The most distinctive residue of this site is a cysteine, the first of the CPVC motif that marks the active site of a glutaredoxin. The target here is a glutaredoxin from Sphingobacteriaceae, and the binder is a nanobody. Every structure and every binding effect described below is computed; nothing has been measured.

Target sequence: MKRKIEIFTAGCPVCAPVIEMVKSLTCENCDVQIYNLAEQSDPEIYVDKLKEYKITSLPAVVVNGIAIPNSEEGITKEKLVSAGIGQLF

Starting nanobody sequence: QVQLQESGGGLVQPGGSLRLSCAASGDINRFILMGWYRQSPGKQRELVATIFNGGPGGHVYSVKGRFTISRENAKNAWYLQMNSLKPEDTGVYYCHALDLDFRESWGQGTQVTVSS

Predicted complex (target, then binder):
């Protein structure tokens, strides 16, 4: 019913375009949470999420608990759409 | 198991500077995160600065503009440069790392005391 989208950033220049791309594809039933390491009040939670989702590079996007692969050309619109972002129910 | 050892702590007057070093027993190129935490008397441990080693160019974060984190691959170490020190910076400083196997390592801590 709701699509949970988690975005992991450190406030880097390459992170902002990914955040904007995700926002442009989201809908009213999408719950977007952004974890910016530079603004984390509890960095232990950030580290625990990295371990849970096995994130090794930033920016990272996680959809319903599944991290989008970014080992090739990074996070693309095509990968976001394939993970269900921007698809209607 | 990677071991981390801090050095460079000590007593300094307000306004002074210190440089902390963290030496790692393992290859720091295998770390996702490397950084510094501190614990002040009566407070919980808090993040001071970190380097996120993933992605192009890496990403550096420091909570305070007076503190700068850096790394030196050739020495397998990273550093915390602390400038314009204040009494509230007093505490035990710990280096911290998260490796590619998602294992955390902590140093033993080094005392920093800023006293008038």

Both chains are numbered sequentially from the first residue shown, so the nanobody numbers do not follow an antibody numbering scheme. On the target, the motif cysteine is C12, in a loop with A10, G11 and P13. Beside it lie a second loop, K54 to P59, and helical residues that include L37, A38, V47, L50 and K51. The surface is therefore largely apolar, with lysines K51 and K54 on one side and acidic D42, E44 and D48 nearby.

In the starting model, the nanobody covers this surface with all three CDRs. F102 in CDR3 reaches L50, K51, K54, I55 and T56, while F52 in CDR2 meets L50, T56, S57 and L58. I32 in CDR1 and L100 in CDR3 both touch T56, T50 in CDR2 touches L37, and H59 in CDR2 touches C12 and L58. E104 in CDR3 forms a salt bridge with K51, though it also sits near the like-charged D48. This starting design is the first reference.

Trial 1: F102Q

The mutation replaces the CDR3 phenylalanine with glutamine, a polar side chain of moderate length. In the reference, F102 lies against target residues L50, K51, K54, I55 and T56. What happens to predicted binding with F102Q is that it goes down, by a large margin. The variant has no reliably placed complex, so its new contacts cannot be read. A likely reason is that an uncharged amide cannot replace the apolar surface of the ring. The reference is unchanged.

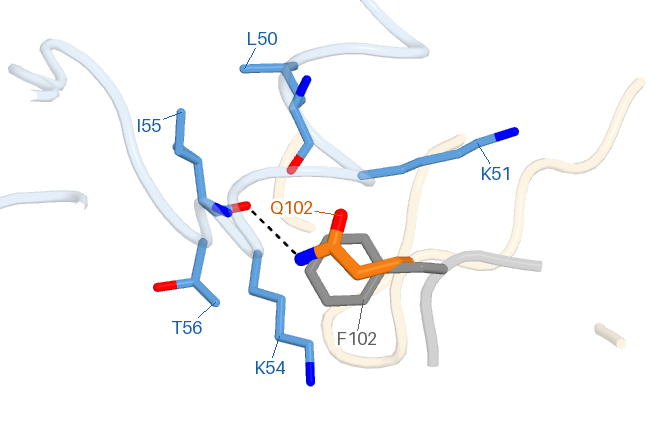
Close-up of F102Q, with the old side chain in gray, the new one in orange and target residues L50, K51, K54, I55 and T56 in blue. Each close-up shows one of several predicted models, with close polar atoms joined by dashes; only those that persist from model to model count as bonds in the text.

Trial 2: F102R

The same phenylalanine, with the same five target neighbours, now becomes arginine, which is long and positively charged. Under the F102R variant, interaction with the target is predicted to be strongly disfavoured. Again the modelled complex is too uncertain for contacts to be assigned. The aromatic surface is gone, and a positive charge near K51 and K54 probably adds repulsion. The starting design remains the reference.

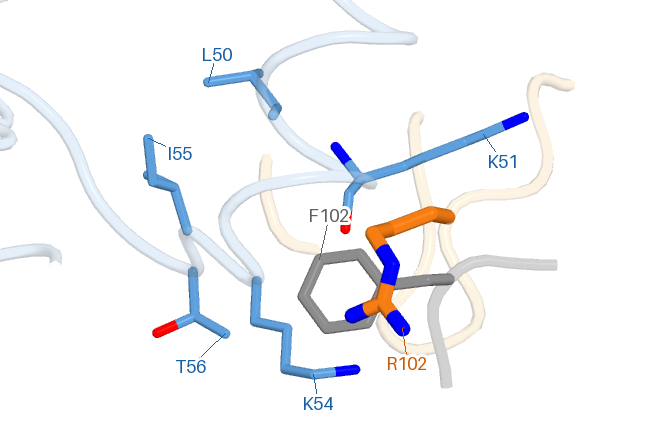
Close-up of F102R beside target residues L50, K51, K54, I55 and T56.

Trial 3: F102I

Isoleucine keeps position 102 apolar but removes the aromatic ring that touches L50, K51, K54, I55 and T56. Here's the takeaway for F102I: predicted binding deteriorates sharply. No dependable arrangement emerges from which to read replacement contacts. Since isoleucine is itself greasy, the result suggests that apolar character alone is not enough here, and that the size or flatness of the ring matters. The reference stays as it was.

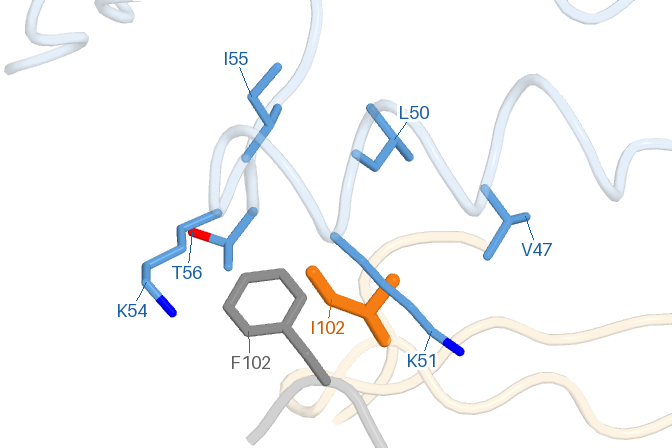
Close-up of F102I beside target residues V47, L50, K51, K54, I55 and T56.

Trial 4: F102E

Glutamate brings a negative charge to position 102, where F102 of the reference borders K51 and K54 as well as L50, I55 and T56. On charge alone, a partnership with the lysines is conceivable. What happens to predicted binding with F102E is that it goes down, and the loss is large. The model does not settle on a credible complex, so no salt bridge can be claimed. Any attraction to the lysines apparently does not repay the loss of the ring. The mutation is not carried forward.

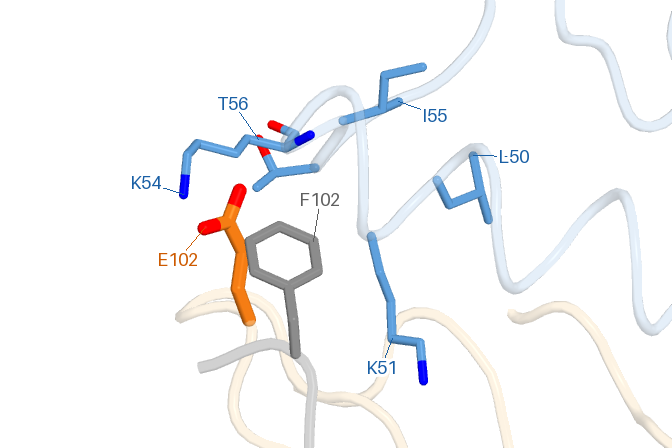
Close-up of F102E beside target residues L50, K51, K54, I55 and T56.

Trial 5: I32V

This mutation moves to CDR1 and shortens isoleucine to valine, a similar branched, apolar side chain. I32 touches target residue T56 in the reference. Under the I32V variant, interaction with the target is predicted to be essentially unaffected. V32 keeps the contact with T56, which fits the close likeness of the two side chains. The starting design is still the reference.

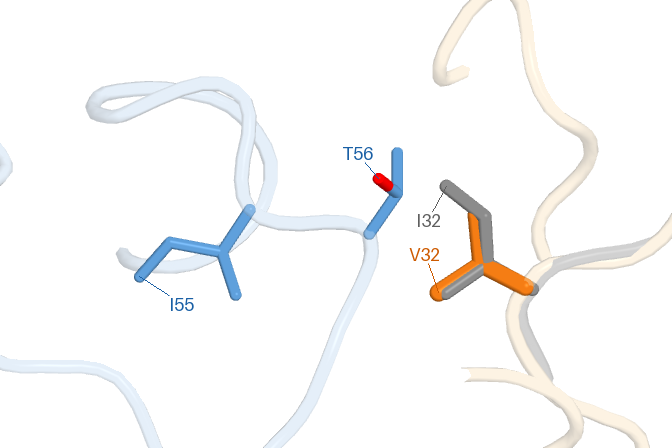
Close-up of I32V beside target residues I55 and T56.

Trial 6: F102S

Serine is small and polar, and here it replaces the phenylalanine that spans L50, K51, K54, I55 and T56. Here's the takeaway for F102S: predicted binding deteriorates by a wide margin. The modelled placement is too unsure to yield contacts. Serine is probably too small to cover the surface that the ring occupies, and it offers little apolar character in return. The reference does not change.

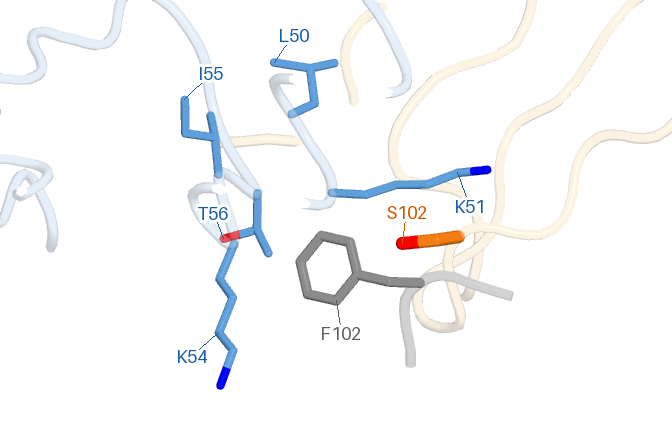
Close-up of F102S beside target residues L50, K51, K54, I55 and T56.

Trial 7: F102G

Glycine removes the side chain at position 102 altogether, and with it everything that the ring offers to L50, K51, K54, I55 and T56. What happens to predicted binding with F102G is that it goes down, again heavily. No trustworthy complex is available for reading new contacts. The simplest inference is that the backbone alone cannot supply what the aromatic side chain gives. The reference is kept.

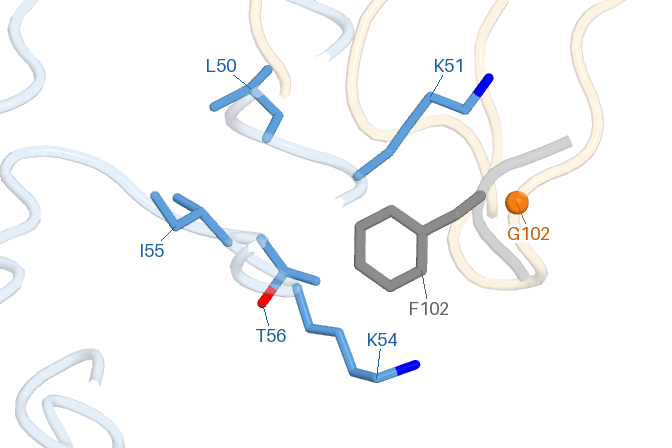
Close-up of F102G, the variant laid onto the earlier design's pose, beside target residues L50, K51, K54, I55 and T56.

Trial 8: N29S

N29 lies in CDR1 and has no steady contact with the target in the reference. The mutation exchanges one small polar residue for another. Under the N29S variant, interaction with the target is predicted to be unaffected. S29 makes no steady contact either, so a neutral result is unsurprising. The reference stays in place.

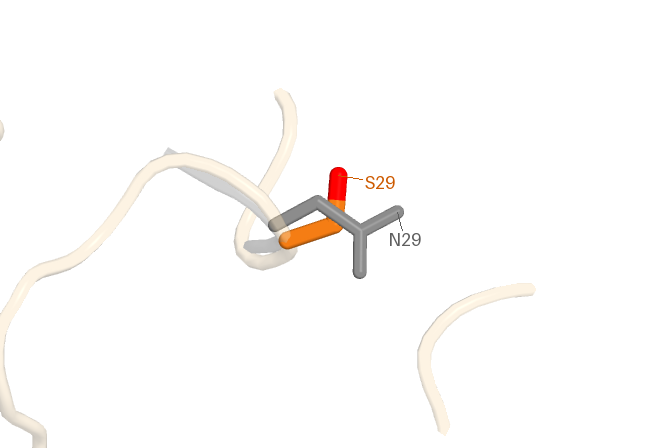
Close-up of N29S, with no target residue close enough to be drawn.

Trial 9: T50P

T50 in CDR2 touches the helical target residue L37. Proline removes the hydroxyl group and gives a more rigid, apolar residue. Here's the takeaway for T50P: predicted binding holds steady. P50 still meets L37. Elsewhere, framework residue Y37 gains a contact with the target's P43, while F52 loses its contact with L50. These changes may offset each other, although the contacts do not prove it. The starting design remains the reference.

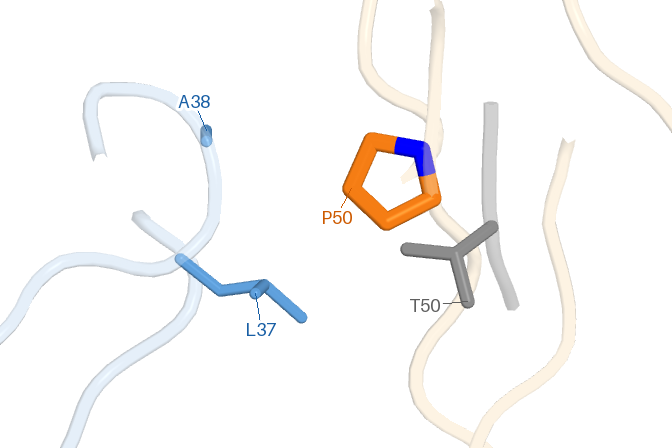
Close-up of T50P beside target residues L37 and A38.

Trial 10: F52R

F52 is the large aromatic residue of CDR2, set against L50, T56, S57 and L58 of the target. Arginine replaces its ring with a long, charged chain. What happens to predicted binding with F52R is that it goes down, with a large loss. The complex is not placed confidently enough to list new contacts. A charged group is probably a poor substitute beside apolar L50 and L58. The mutation is left out of the reference.

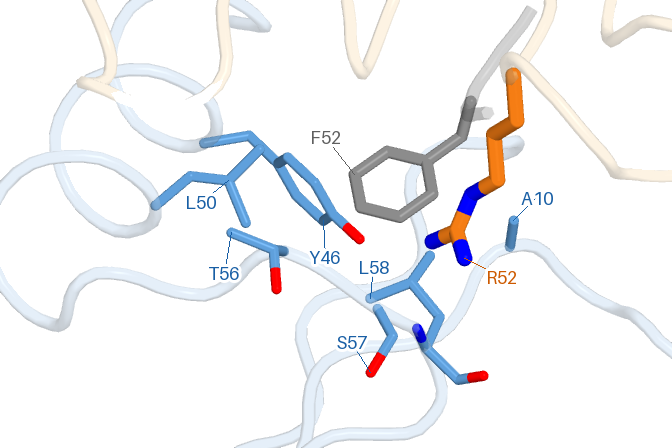
Close-up of F52R, the variant laid onto the earlier design's pose, beside target residues A10, Y46, L50, T56, S57 and L58.

Trial 11: F102N

The mutation returns to CDR3 and places asparagine, short and polar, where F102 touches L50, K51, K54, I55 and T56. Under the F102N variant, interaction with the target is predicted to be strongly disfavoured. As with the other replacements at this position, no secure complex is modelled. Asparagine offers neither the size nor the apolar surface of phenylalanine, which is the likely reason. The reference is still the starting design.

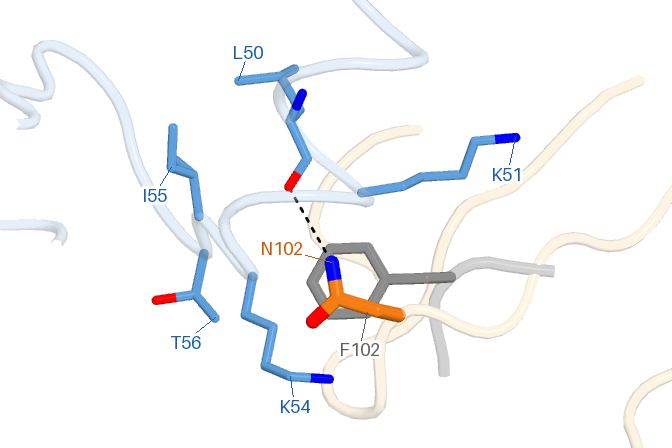
Close-up of F102N beside target residues L50, K51, K54, I55 and T56.

Trial 12: N53R

N53 sits next to F52 in CDR2 and has no steady target contact in the reference. Arginine makes the side chain much longer and adds a positive charge. Here's the takeaway for N53R: predicted binding improves plainly. R53 now lies against T56 and S57, and its backbone hydrogen-bonds with the backbone of L58. The whole pose shifts. Y37 reaches P43, Q44 reaches S41, and R45 forms a salt bridge with D42, while F52 gives up L50, T56 and S57. The longer side chain probably helps by reaching the loop, but its share cannot be separated from that of the shift. N53R is carried forward into the new reference.

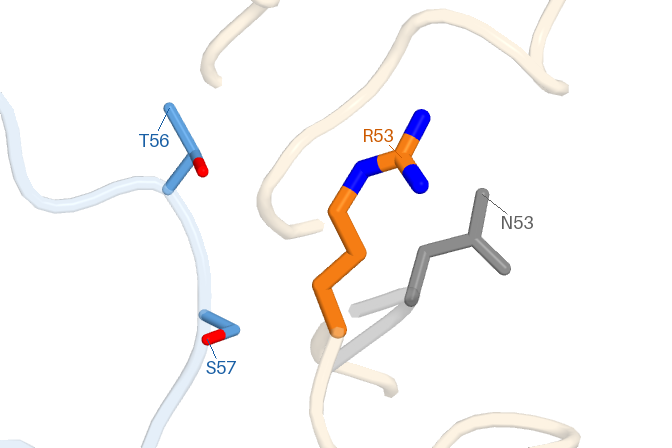
Close-up of N53R, the old binder laid onto the new pose, beside target residues T56 and S57.

Trial 13: N29S

The CDR1 mutation is now made on the reference carrying N53R. N29 still has no steady target contact in the shifted pose. What happens to predicted binding with N29S is that it stays put. S29 remains without a steady contact, consistent with a position outside the working interface. The reference keeps N29.

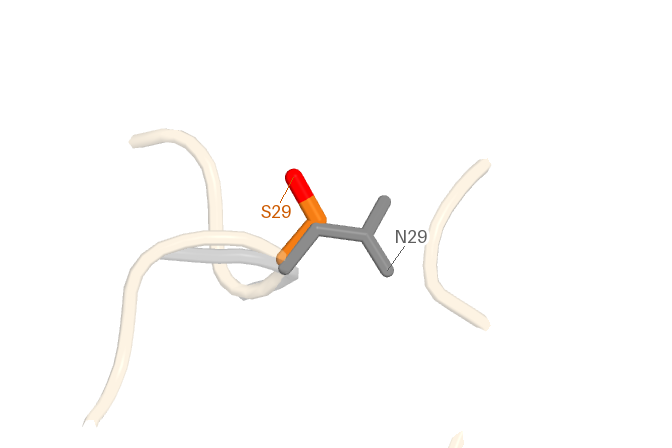
Close-up of N29S in the N53R background, with no target residue close enough to be drawn.

Trial 14: L100N

L100 in CDR3 places an apolar side chain against target residue T56. Asparagine is of similar size but polar. Under the L100N variant, interaction with the target is predicted to be disfavoured, a plain loss though not a collapse. N100 has no steady contact with the target. The salt bridge between R45 and D42 also disappears, as does the contact of R53 with T56. Loss of apolar surface at position 100 is a likely cause, with the changes elsewhere perhaps contributing. The reference keeps L100.

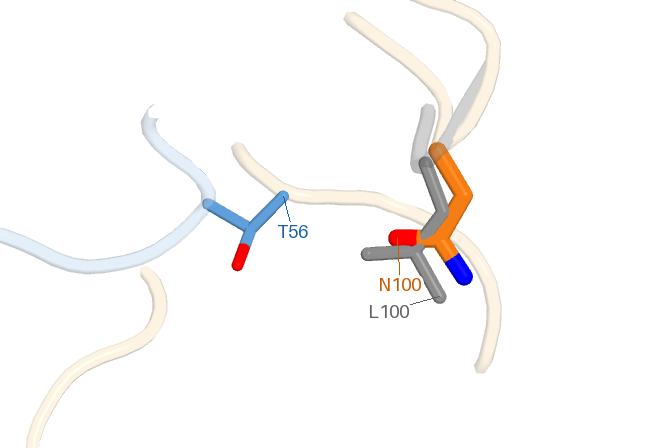
Close-up of L100N beside target residue T56.

Trial 15: F52L

In the shifted pose of the reference, F52 touches A10, C12 and L58. Leucine is smaller than phenylalanine and has no ring, but it remains apolar. Here's the takeaway for F52L: predicted binding improves plainly. L52 keeps A10 and L58, while H59 takes up contact with C12 and L33 with L58. R53 loses its side-chain packing against T56 and S57. A smaller apolar residue may suit this spot by leaving room for its neighbours. F52L joins N53R in the reference.

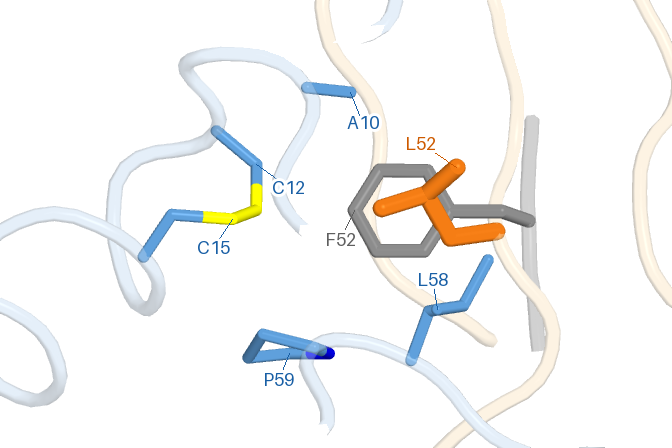
Close-up of F52L beside target residues A10, C12, C15, L58 and P59.

Trial 16: N29S

The serine mutation is now made on the reference carrying N53R + F52L, where N29 again lacks a steady target contact. What happens to predicted binding with N29S is that it stays put. S29 makes no steady contact, yet L33, also in CDR1, loses L37 and L58. The contacts do not explain why that loss carries no visible cost. The reference is unchanged.

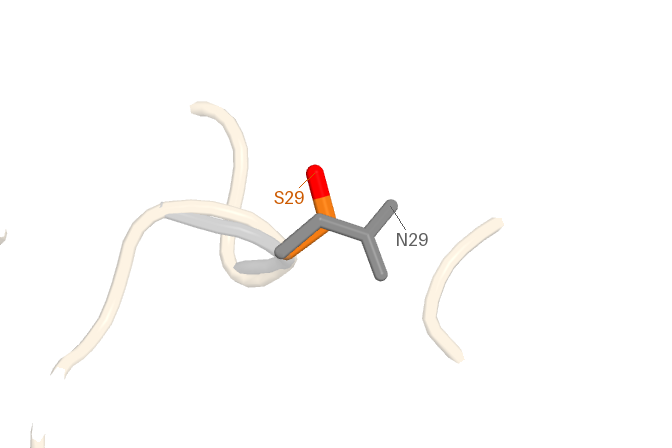
Close-up of N29S in the N53R + F52L background, with no target residue close enough to be drawn.

Trial 17: L52S

L52 touches A10 and L58 in the reference. Serine makes the position smaller still, and polar. Under the L52S variant, interaction with the target is predicted to be about as favourable as before. S52 keeps L58 but loses A10, and L33 also loses L58. In exchange, R53 gains a hydrogen bond to T56, which may compensate for the lost apolar contact. The reference keeps L52.

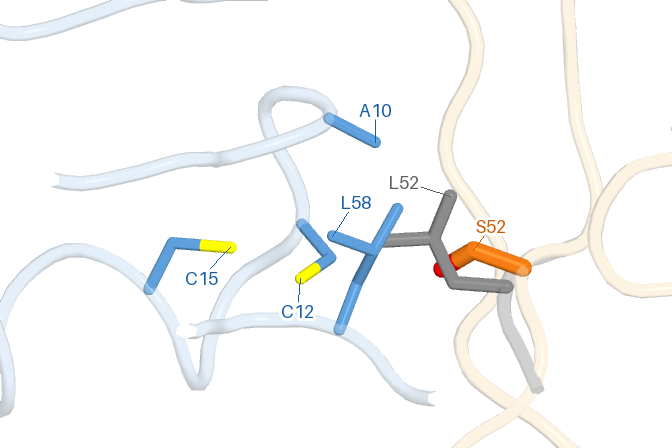
Close-up of L52S beside target residues A10, C12, C15 and L58.

Trial 18: G54S

G54 in CDR2 only grazes S57 and L58. Serine adds a small polar side chain. Here's the takeaway for G54S: predicted binding holds steady. S54 has the same marginal contact with S57 and L58, while H59 loses C12. The added group is small, which probably explains why so little changes locally. The reference keeps G54.

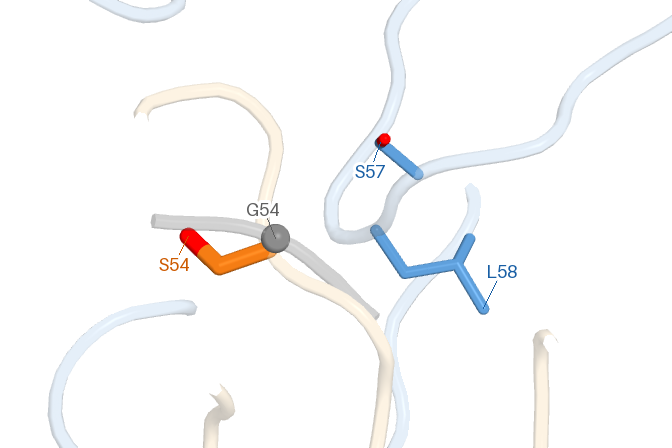
Close-up of G54S beside target residues S57 and L58.

Trial 19: L33M

L33 in CDR1 touches L37 and L58 in the reference. Methionine is also apolar, but longer and more flexible. What happens to predicted binding with L33M is that it stays put. M33 keeps L37 and exchanges L58 for Y46. One apolar side chain seems to serve about as well as the other here. The reference keeps L33.

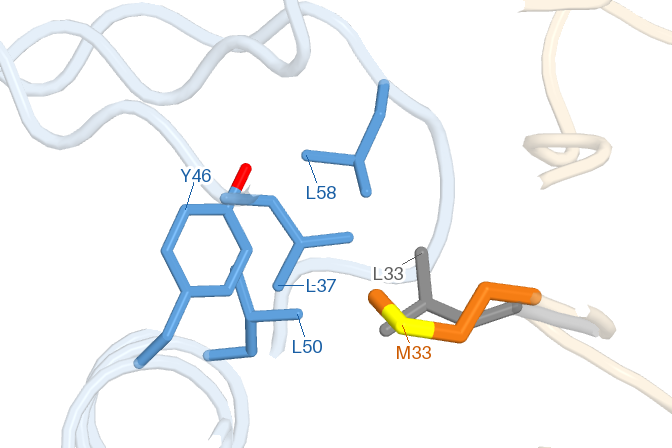
Close-up of L33M beside target residues L37, Y46, L50 and L58.

The final design

The best design overall is the starting nanobody with N53R + F52L. Its predicted binding is far better than that of the start, and its modelled interface is held with moderate confidence.

Final nanobody sequence: QVQLQESGGGLVQPGGSLRLSCAASGDINRFILMGWYRQSPGKQRELVATILRGGPGGHVYSVKGRFTISRENAKNAWYLQMNSLKPEDTGVYYCHALDLDFRESWGQGTQVTVSS

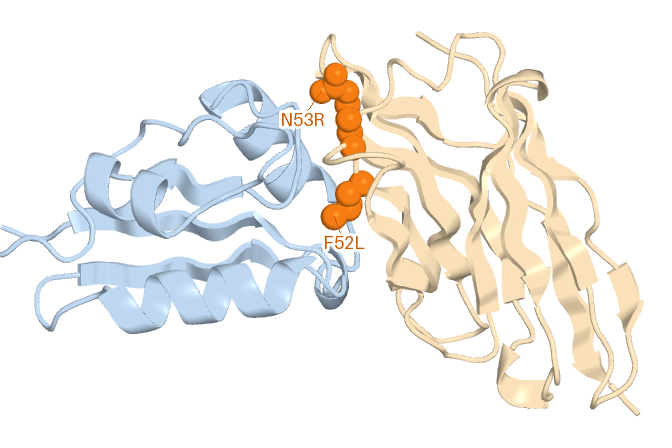
The whole final complex, with the target in pale blue, the binder in pale orange and the side chains that differ from the start as orange spheres.

What this target wants from a binder

The predictions favor a binder that sets apolar side chains against the motif loop and the neighbouring helix and loop. The clearest demand is at position 102, which faces L50, K51, K54 and I55 in the final model. Phenylalanine is the only residue seen to work there. Polar, charged, small and branched apolar replacements all bring large predicted losses, and other aromatic residues remain untried. Position 100, against T56, favors leucine over asparagine.

Position 52, near A10 and L58, depends more on context. Arginine fails there in the starting design, and leucine improves on phenylalanine once N53R is present. Serine then performs about as well as leucine, so a compact, uncharged residue seems to matter more than a strictly greasy one. At position 53, arginine is favored over asparagine. In the final model its side chain hydrogen-bonds to the backbone of T56, and its own backbone pairs with that of L58, but the accompanying shift in pose leaves the source of the gain uncertain.

Other positions are more forgiving. Position 32 accepts isoleucine or valine, position 33 leucine or methionine, and position 50 threonine or proline. Positions 29 and 54 tolerate serine without clear benefit. The predictions therefore advise against giving up the aromatic ring at 102, placing arginine at 52 or making position 100 polar. They favor keeping the apolar core and looking for gains at its edge, where a residue without a steady contact can be given one.